# A nanobody against a Burkholderiaceae transposase

A histidine sits among acidic side chains on a helix of the target, a transposase from Burkholderiaceae. That helix and a neighbouring strand form the site for the nanobody examined here.

Target sequence: METSDYDGYTLWGHAILQQEGEGILQPERYAASGTITRGGKLIEASGILGLFDSEEEAHHAGLDWARAWVDAHG

Starting nanobody: QVQLVESGGGLVQPGGSLRLSCAASRSLSRAYYSGWYRQAPGKERESVASHFSSGYTRYADSVKGRFTISRDNAKNTVYLQMNSLKPEDTAVYYCTTAEFGGTEQSWGQGTQVTVSS

Predicted starting complex, target first:
Amino acid sequence: METSDYDGYTLWGHAILQQEGEGILQPERYAASGTITRGGKLIEASGILGLFDSEEEAHHAGLDWARAWVDAHG
Amino acid sequence: QVQLVESGGGLVQPGGSLRLSCAASRSLSRAYYSGWYRQAPGKERESVASHFSSGYTRYADSVKGRFTISRDNAKNTVYLQMNSLKPEDTAVYYCTTAEFGGTEQSWGQGTQVTVSS
């Protein structure tokens, strides 16, 4: 996972490798989610934001979702 | 829900260029993600290009160096500049965006790109 400090919040980007189907024919995909904490407390969590072909995209999705949430609510 | 309308598709010769546009019905300032996907007949929809609000971009290996995604927030539009087009790029191209707030991704209806001599 990746983290970022923003506007007094800690933002978390999660990439969760998905095991699609049985066997080896499915491409690896990463489920993305974001989490926002402040002072050690959970403020908001996105749930699954979508599937991406790379871990890096999934991390960016989570972090950028979290930043957009803070901008709208902060 | 934001509405997305793609335009700029058409018939082009190999080696040619096209610029796809995706007009959004409202401000993209709340979108943390925008992207282009494509689907050729008989194939699964695949990611072509991704743009994240942080500025990070990613491209499918098959288009890297030839395609460029960009976003103009003032015009509420996402672009895909496609250069050095190949017959393999023939597909319906779809625009998508995701906003914070738990809303599902929004998708356009698609624009056809045909690369043929």
């Amino acid at each position: 996972m990746e983290t970022s400090d923003y506007d007094g919040y800690t933002l978390w980007g999660h990439a969760i490798l998905q095991q699609e189907g049985e066997g080896i024919l499915q491409p690896e995909r990463y489920a993305a989610s974001g989490t926002i904490t402040r002072g050690g407390k959970l403020i908001e969590a996105s749930g699954i934001l979508g599937l991406f072909d790379s871990e890096e995209e999934a991390h960016h999705a989570g972090l950028d979702w979290a930043r957009a949430w803070v901008d709208a609510h902060g | 829900q934001v509405q997305l309308v793609e335009s700029g598709g058409g018939l082009v010769q190999p080696g040619g260029s096209l610029r796809l546009s995706c007009a959004a019905s409202r401000s993209l300032s709340r979108a943390y993600y925008s992207g282009w996907y494509r689907q050729a007949p008989g194939k699964e929809r695949e990611s072509v290009a991704s743009h994240f609000s942080s500025g990070y971009t990613r491209y499918a290996d098959s288009v890297k160096g030839r395609f460029t995604i960009s976003r103009d927030n003032a015009k509420n539009t996402v672009y895909l500049q496609m250069n050095s087009l190949k017959p393999e790029d023939t597909a319906v191209y779809y625009c998508t965006t995701a906003e914070f707030g738990g809303t599902e991704q929004s998708w356009g209806q698609g624009t056809q790109v045909t690369v043929s001599s």

Every structure and every change in binding described here is predicted, and none is measured. A script chooses each step's edits and applies them to the incumbent, the best design so far. Edits always refer to the binder, and numbering runs sequentially along each chain, not by an antibody scheme.

## The aromatic patch of CDR1 and CDR2

Problem: F52Y adds a hydroxyl to a CDR2 ring nestled among target F52, E57, H60 and A61. What is your best estimate: does it strengthen, weaken or preserve binding?

Solution: It weakens binding, by this estimate, and is dropped. No reliable bound arrangement emerges. The pocket may offer the hydroxyl neither room nor a suitable partner.

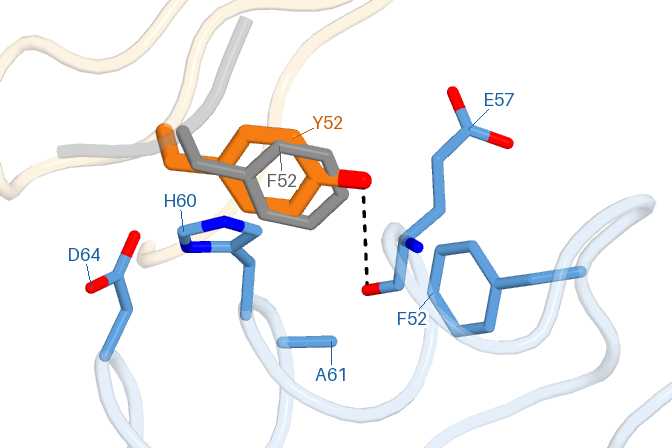
F52Y is shown with the old side chain in gray, the new one in orange, and target F52, E57, H60, A61 and D64 in blue. In every panel, a dashed line is a polar contact in that particular model; only those that persist from model to model count as bonds in the text.

Problem: A31G removes a methyl group from a CDR1 residue with no lasting target contact. Which direction does predicted binding move?

Solution: It stays about flat, and the starting design remains the incumbent. Glycine makes no lasting contact either, which may be why little changes.

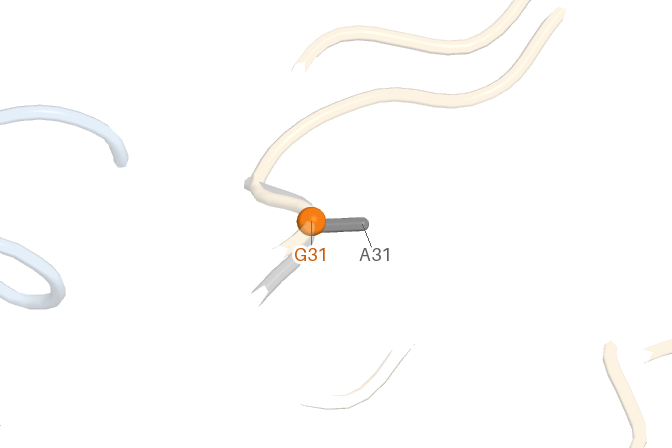
A31G is shown with no target residue near enough to draw.

Problem: Y32N+S53Y+Y56N removes two rings and adds another. Binder Y32 rests on target L49, A61, D64 and W65, and the S53 backbone hydrogen-bonds to target D64. Binder Y56 lies against target E56, E57 and H60, hydrogen-bonding to that E56. Would you expect the hold to loosen?

Solution: Yes, it loosens in the prediction, and the edits are discarded. The variant's placement is uncertain. Lost aromatic surface is a plausible cause, but the edits cannot be judged separately.

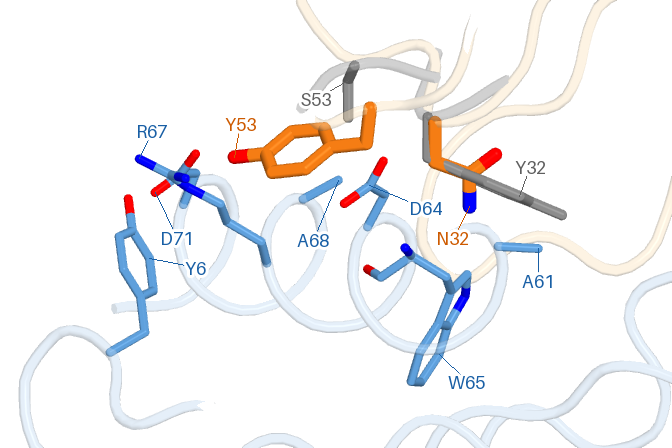
Y32N and S53Y are laid onto the earlier design's pose, near target A61, D64, W65, R67 and A68.

Problem: Y33L replaces the CDR1 ring that leans on target F52. Does this variant outperform the incumbent at binding?

Solution: No, it is predicted to underperform, so Y33 stays. No dependable contacts can be read, though a branched leucine may meet the target's phenyl ring less well than another ring does.

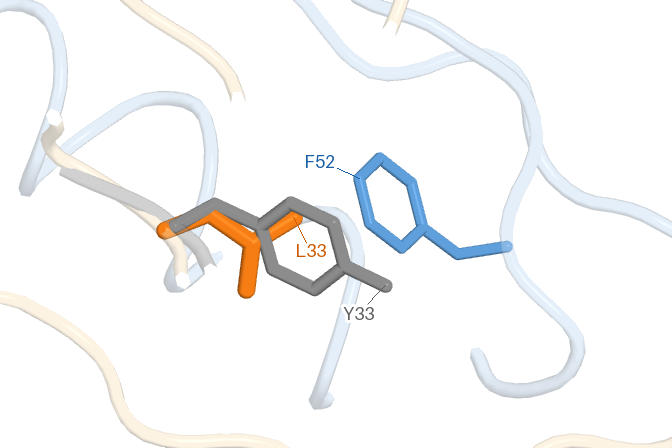
Y33L is shown beside target F52.

Problem: F52I puts an aliphatic side chain where the binder's ring meets target F52, E57, H60 and A61. Would you estimate stronger, weaker or preserved binding?

Solution: Much weaker, by this estimate, with no convincing docked position, and binder F52 stays. Taken with the tyrosine result, this suggests that the pocket suits a flat, wholly nonpolar ring.

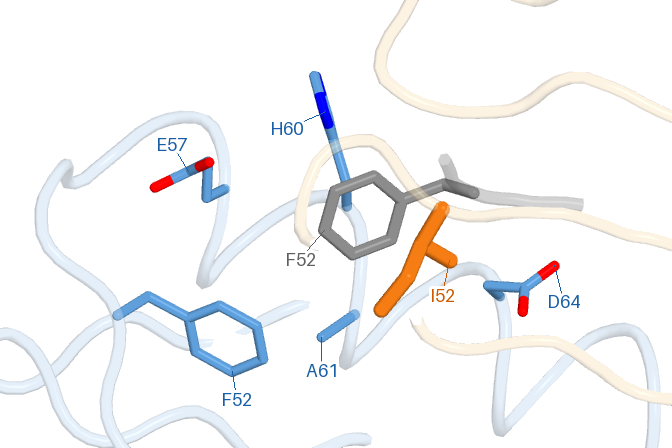
F52I is shown among target F52, E57, H60, A61 and D64.

## The patch and its flanks

Problem: S50K+F100A+Q105Y alters CDR2 and CDR3. Binder S50 hydrogen-bonds to target E57, binder F100 covers target A68, W69, A72 and H73, and binder Q105 has no regular partner. Which direction does predicted binding move?

Solution: Sharply upward, and this variant becomes the incumbent. K50 forms salt bridges with target D53 and E57 and lies against the latter. A100 touches target A68 and W69, while its backbone hydrogen-bonds to target W65. Y105 hydrogen-bonds to the backbone of target L49. Charge pairing, a closer approach of CDR3 and the added hydrogen bonds could all contribute, and this step does not separate them.

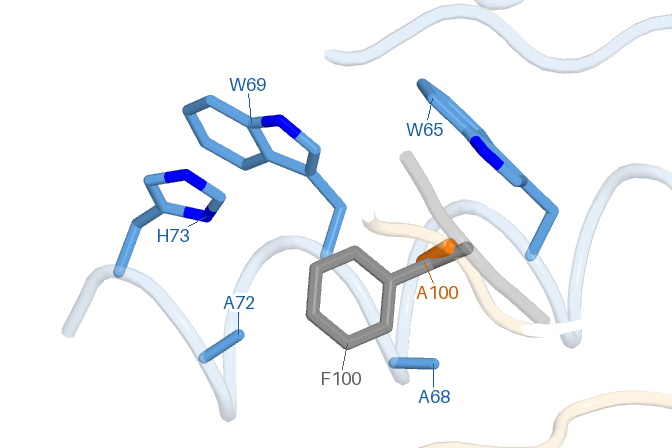
F100A is shown with target W65, A68, W69, A72 and H73.

Problem: F52Y+Y56S+A100F changes the CDR2 rings that share target E57 and H60, and restores a ring where binder A100 meets target W65, A68 and W69. Would you expect the hold to loosen?

Solution: Yes, the modelled hold loosens greatly, and none of the edits is kept. The binder finds no clear seat. F52Y is unfavorable alone in the starting design and may contribute here, but the shares are unknown.

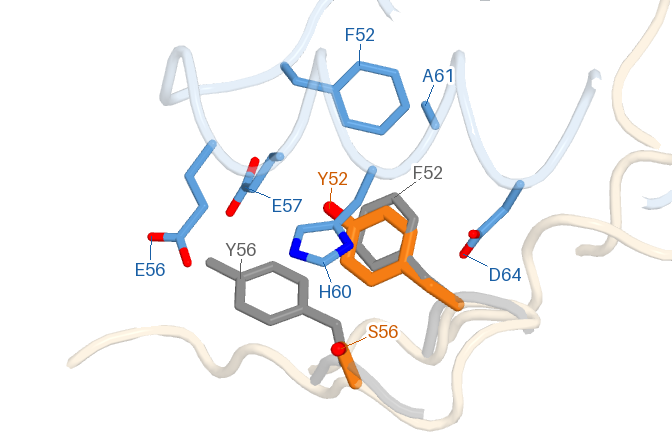
F52Y and Y56S are laid onto the earlier design's pose, with target F52, E56, E57, H60, A61 and D64.

Problem: A31G is now applied to the current incumbent, where A31 still has no lasting target contact. Does the variant outperform it?

Solution: No, it underperforms by a wide predicted margin, cannot be placed reliably, and is dropped. Contacts do not explain this, although glycine might make CDR1 too flexible. An edit that looks neutral in one design need not be neutral in another.

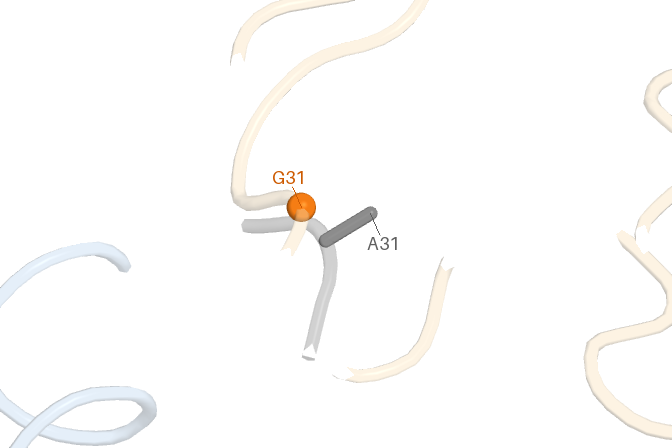
A31G is shown without target residues, as none lies close enough.

## CDR2 along the target helix

Problem: Y56N puts a small amide in place of the ring that spans target E56, E57 and H60 and hydrogen-bonds to the first of these. Does it strengthen, weaken or preserve binding, by your estimate?

Solution: It weakens binding severely, by this estimate, so Y56 stays. The complex is poorly defined. Asparagine can form hydrogen bonds, but it is probably too short to cover this stretch of helix.

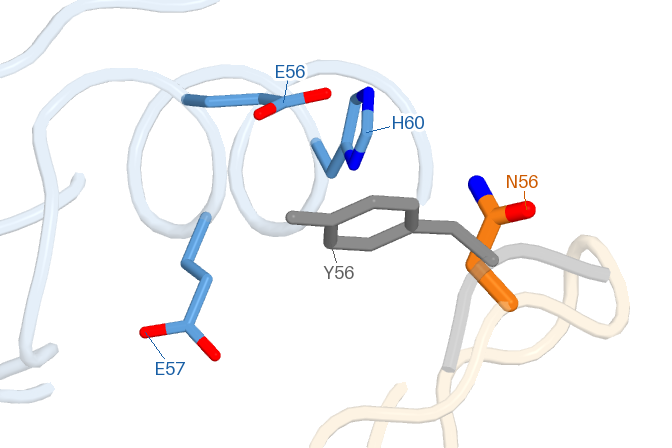
Y56N is shown against target E56, E57 and H60.

Problem: S54N enlarges a binder serine that hydrogen-bonds to target D64 through both backbone and side chain. Which way does computed binding move?

Solution: Steeply downward, leaving no trustworthy pose, and the serine is retained. A short hydroxyl side chain and the adjacent backbone can grip a carboxylate together, a geometry the longer amide probably cannot reproduce.

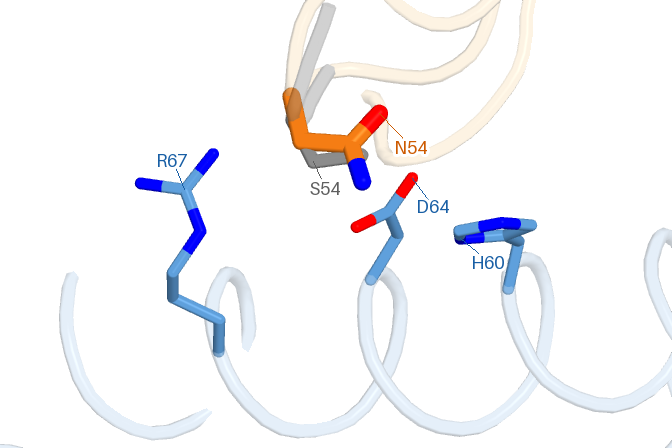
S54N is shown near target H60, D64 and R67.

Problem: S53G strips the side chain from a residue whose backbone hydrogen-bonds to target D64. Would you expect this to loosen the hold?

Solution: Yes, the predicted hold loosens, and S53 stays. Glycine keeps the backbone bond, so the contacts give no explanation. A more mobile loop may simply cost more to order on binding.

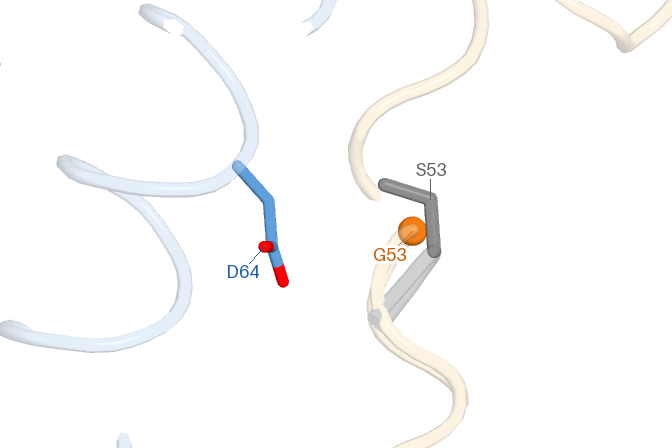
S53G is shown next to target D64.

Problem: S53R places a long, positive side chain on the same backbone link to target D64. Does this variant outperform the incumbent?

Solution: No, its predicted binding falls far short, and it is set aside. Yet R53 keeps the backbone bond, lies against target D64 and A68, and forms a salt bridge with target D71. These gains do not account for the outcome. Immobilizing arginine, or straining the turn, may cost more than they return.

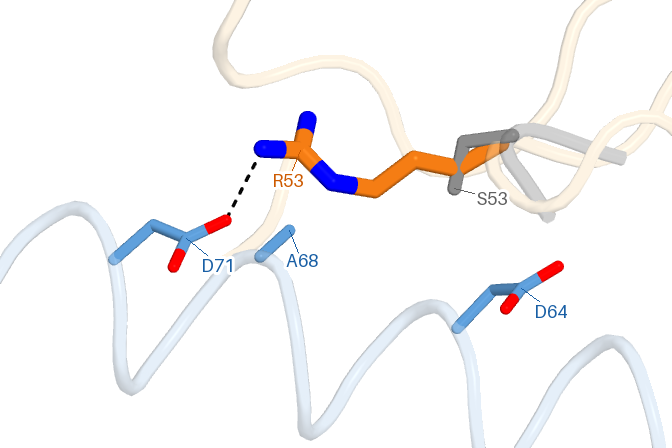
S53R is shown with target D64, A68 and D71.

Problem: Y56F removes the hydroxyl that bonds to target E56 from the ring lying over target E56, E57 and H60. Would you estimate that binding is strengthened, weakened or preserved?

Solution: Strengthened, by this estimate, and Y56F joins the incumbent. F56 covers the same residues without the hydrogen bond. The ring seems to be what counts, and the hydroxyl may not repay the cost of shedding its water.

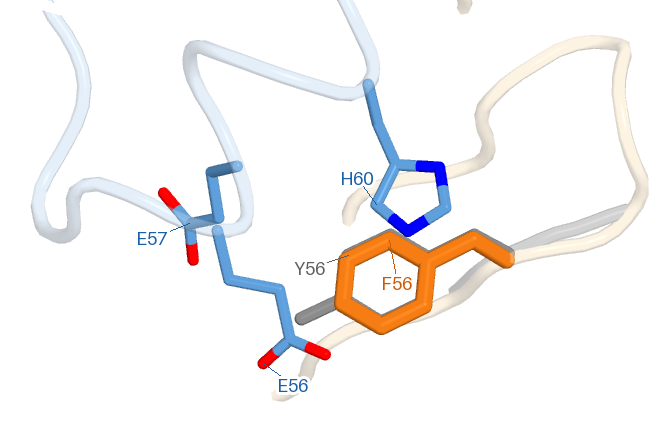
Y56F is shown over target E56, E57 and H60.

Problem: F56H swaps that phenyl ring on target E56, E57 and H60 for an imidazole. Which direction does predicted binding move?

Solution: Far downward, with no settled placement, so F56 remains. Together with the asparagine result, this points to a need for a broad, mostly nonpolar face, which the smaller, more polar histidine lacks.

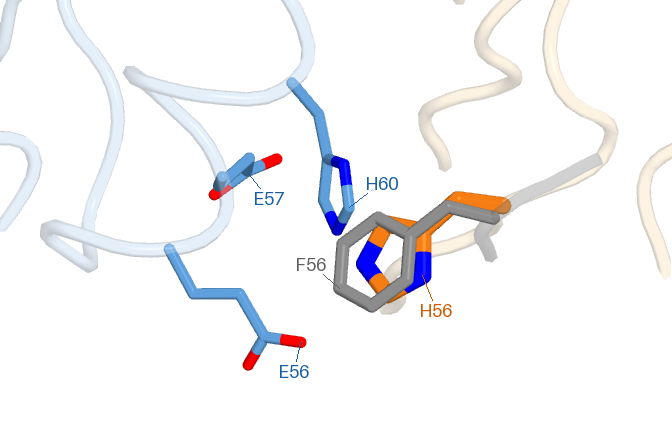
F56H is shown beside target E56, E57 and H60.

Problem: S53K+S54T+Y105K replaces the binder serines that bond to target D64 and the tyrosine that bonds to the backbone of target L49. Would you expect a looser hold?

Solution: Yes, the computed hold is much looser, and the incumbent stands. The new contacts cannot be determined. Crowding around target D64 would fit the earlier serine edits, but losing binder Y105 may matter too.

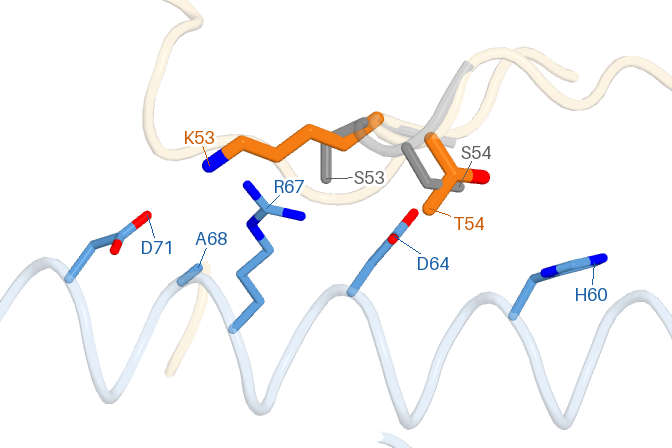
S53K and S54T are shown near target H60, D64, R67, A68 and D71.

## CDR3, CDR1 and the acidic edge

Problem: G102Y adds a large ring at a CDR3 position with no persistent target contact. Does the variant outperform the incumbent?

Solution: Yes, it is predicted to outperform, and it becomes the incumbent. Y102 has no persistent contact either. Elsewhere, binder Y32 regains its contact with target L49, while binder A100 loses touch with target W69. The benefit is probably indirect, perhaps a stiffening of CDR3 once glycine is gone.

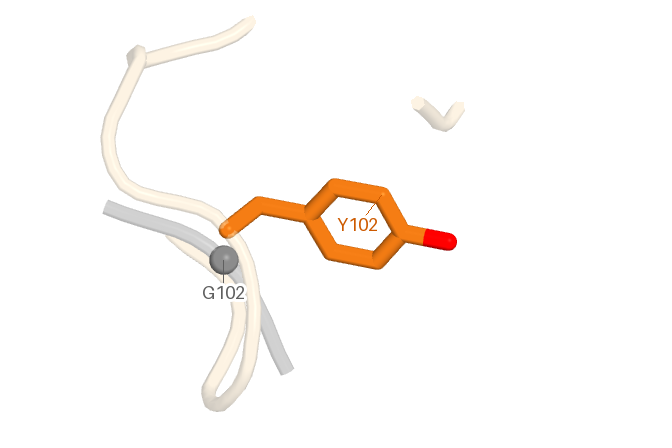
G102Y is shown with no target residue within drawing range.

Problem: Y33L+S53D+R58K changes the ring on target F52, the serine whose backbone bonds to target D64, and an arginine that forms a salt bridge with target E56 and rests on target E57. Is your estimate stronger, weaker or preserved binding?

Solution: Much weaker, by this estimate, and the edits are dropped. L33 still touches target F52, and D53 keeps the backbone bond while pressing against target D64. K58 rests on target E57 but lacks the salt bridge. Binder S54 gains a hydrogen bond to target H60, but binder Y32 leaves target L49, and binder K50 loses its bridge to target D53 and its packing on target E57. Poorer charge pairing and an added acid on an acidic surface are likely costs, though no edit is isolated.

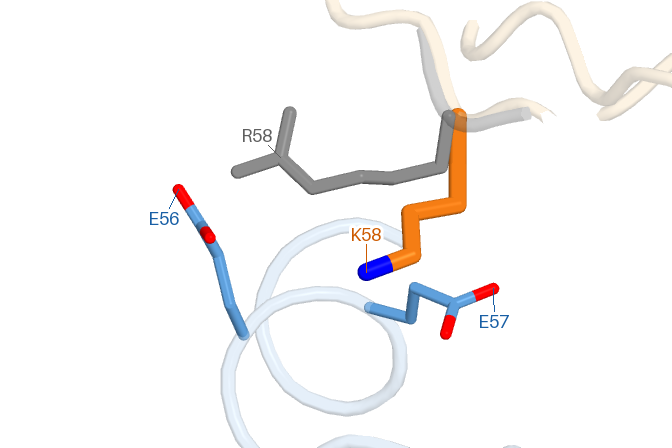
R58K is shown with target E56 and E57.

Problem: Y32M puts a flexible chain in place of the ring that lies across target L49, A61, D64 and W65. Which way does modelled binding move?

Solution: Strongly downward, with no credible bound position, and Y32 is kept. Methionine is hydrophobic, but it probably lacks the rigid breadth to span strand and helix.

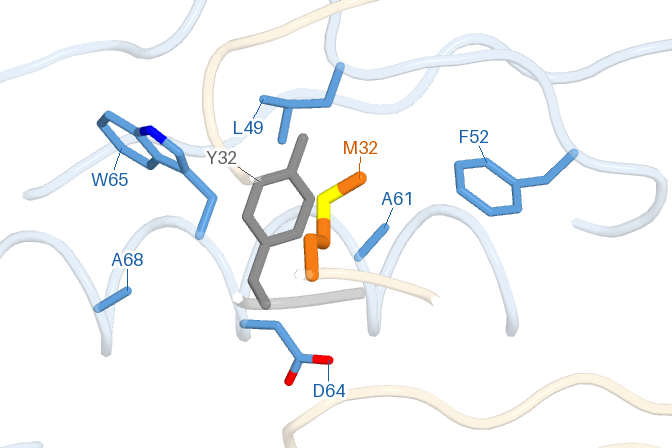
Y32M is shown among target L49, F52, A61, D64, W65 and A68.

Problem: Y33F+K50S+R58K alters the ring on target F52, the lysine paired with target D53 and E57, and the arginine paired with target E56. Would you expect the hold to loosen?

Solution: Yes, it is predicted to loosen, so the incumbent is unchanged. F33 still meets target F52, S50 hydrogen-bonds to target E57, and K58 lies against that glutamate. The salt bridges from these positions vanish, and binder Y32 loses target L49. Lost charge pairing is a plausible cause, but no single edit can be blamed.

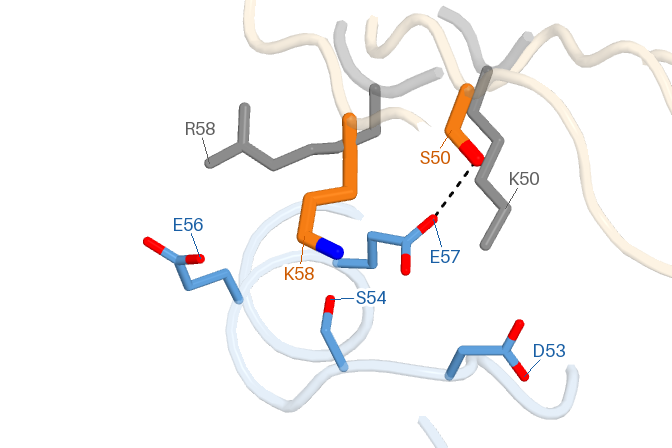
K50S and R58K are shown near target D53, S54, E56 and E57.

## The whole interface

The best design overall carries S50K+Y56F+F100A+G102Y+Q105Y. It is predicted to bind far better than the start, and its interface is modelled with confidence.

Final nanobody: QVQLVESGGGLVQPGGSLRLSCAASRSLSRAYYSGWYRQAPGKERESVAKHFSSGFTRYADSVKGRFTISRDNAKNTVYLQMNSLKPEDTAVYYCTTAEAGYTEYSWGQGTQVTVSS

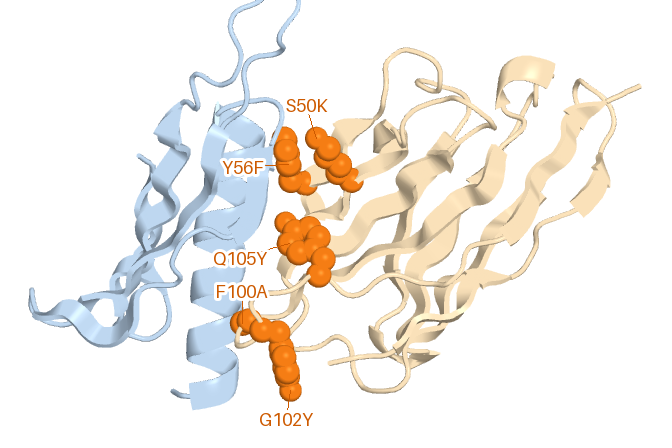
The final complex is shown with the target in pale blue, the binder in pale orange, and side chains that differ from the start as orange spheres.

The predictions favor an aromatic core on the binder: Y32 across target L49, A61, D64 and W65, Y33 on target F52, and phenylalanines at binder positions 52 and 56 around target E57 and H60. They favor serines at binder positions 53 and 54 to hold target D64, and positive side chains on the acidic edge, with K50 facing target D53 and E57, and R58 facing target E56. In CDR3 they favor Y102, along with A100 and Y105, whose benefit is seen only together with K50.

They disfavor trading the core rings for aliphatic or small polar side chains, adding a hydroxyl at binder position 52, enlarging either serine, and putting glycine at binder position 53 or, in the improved design, 31.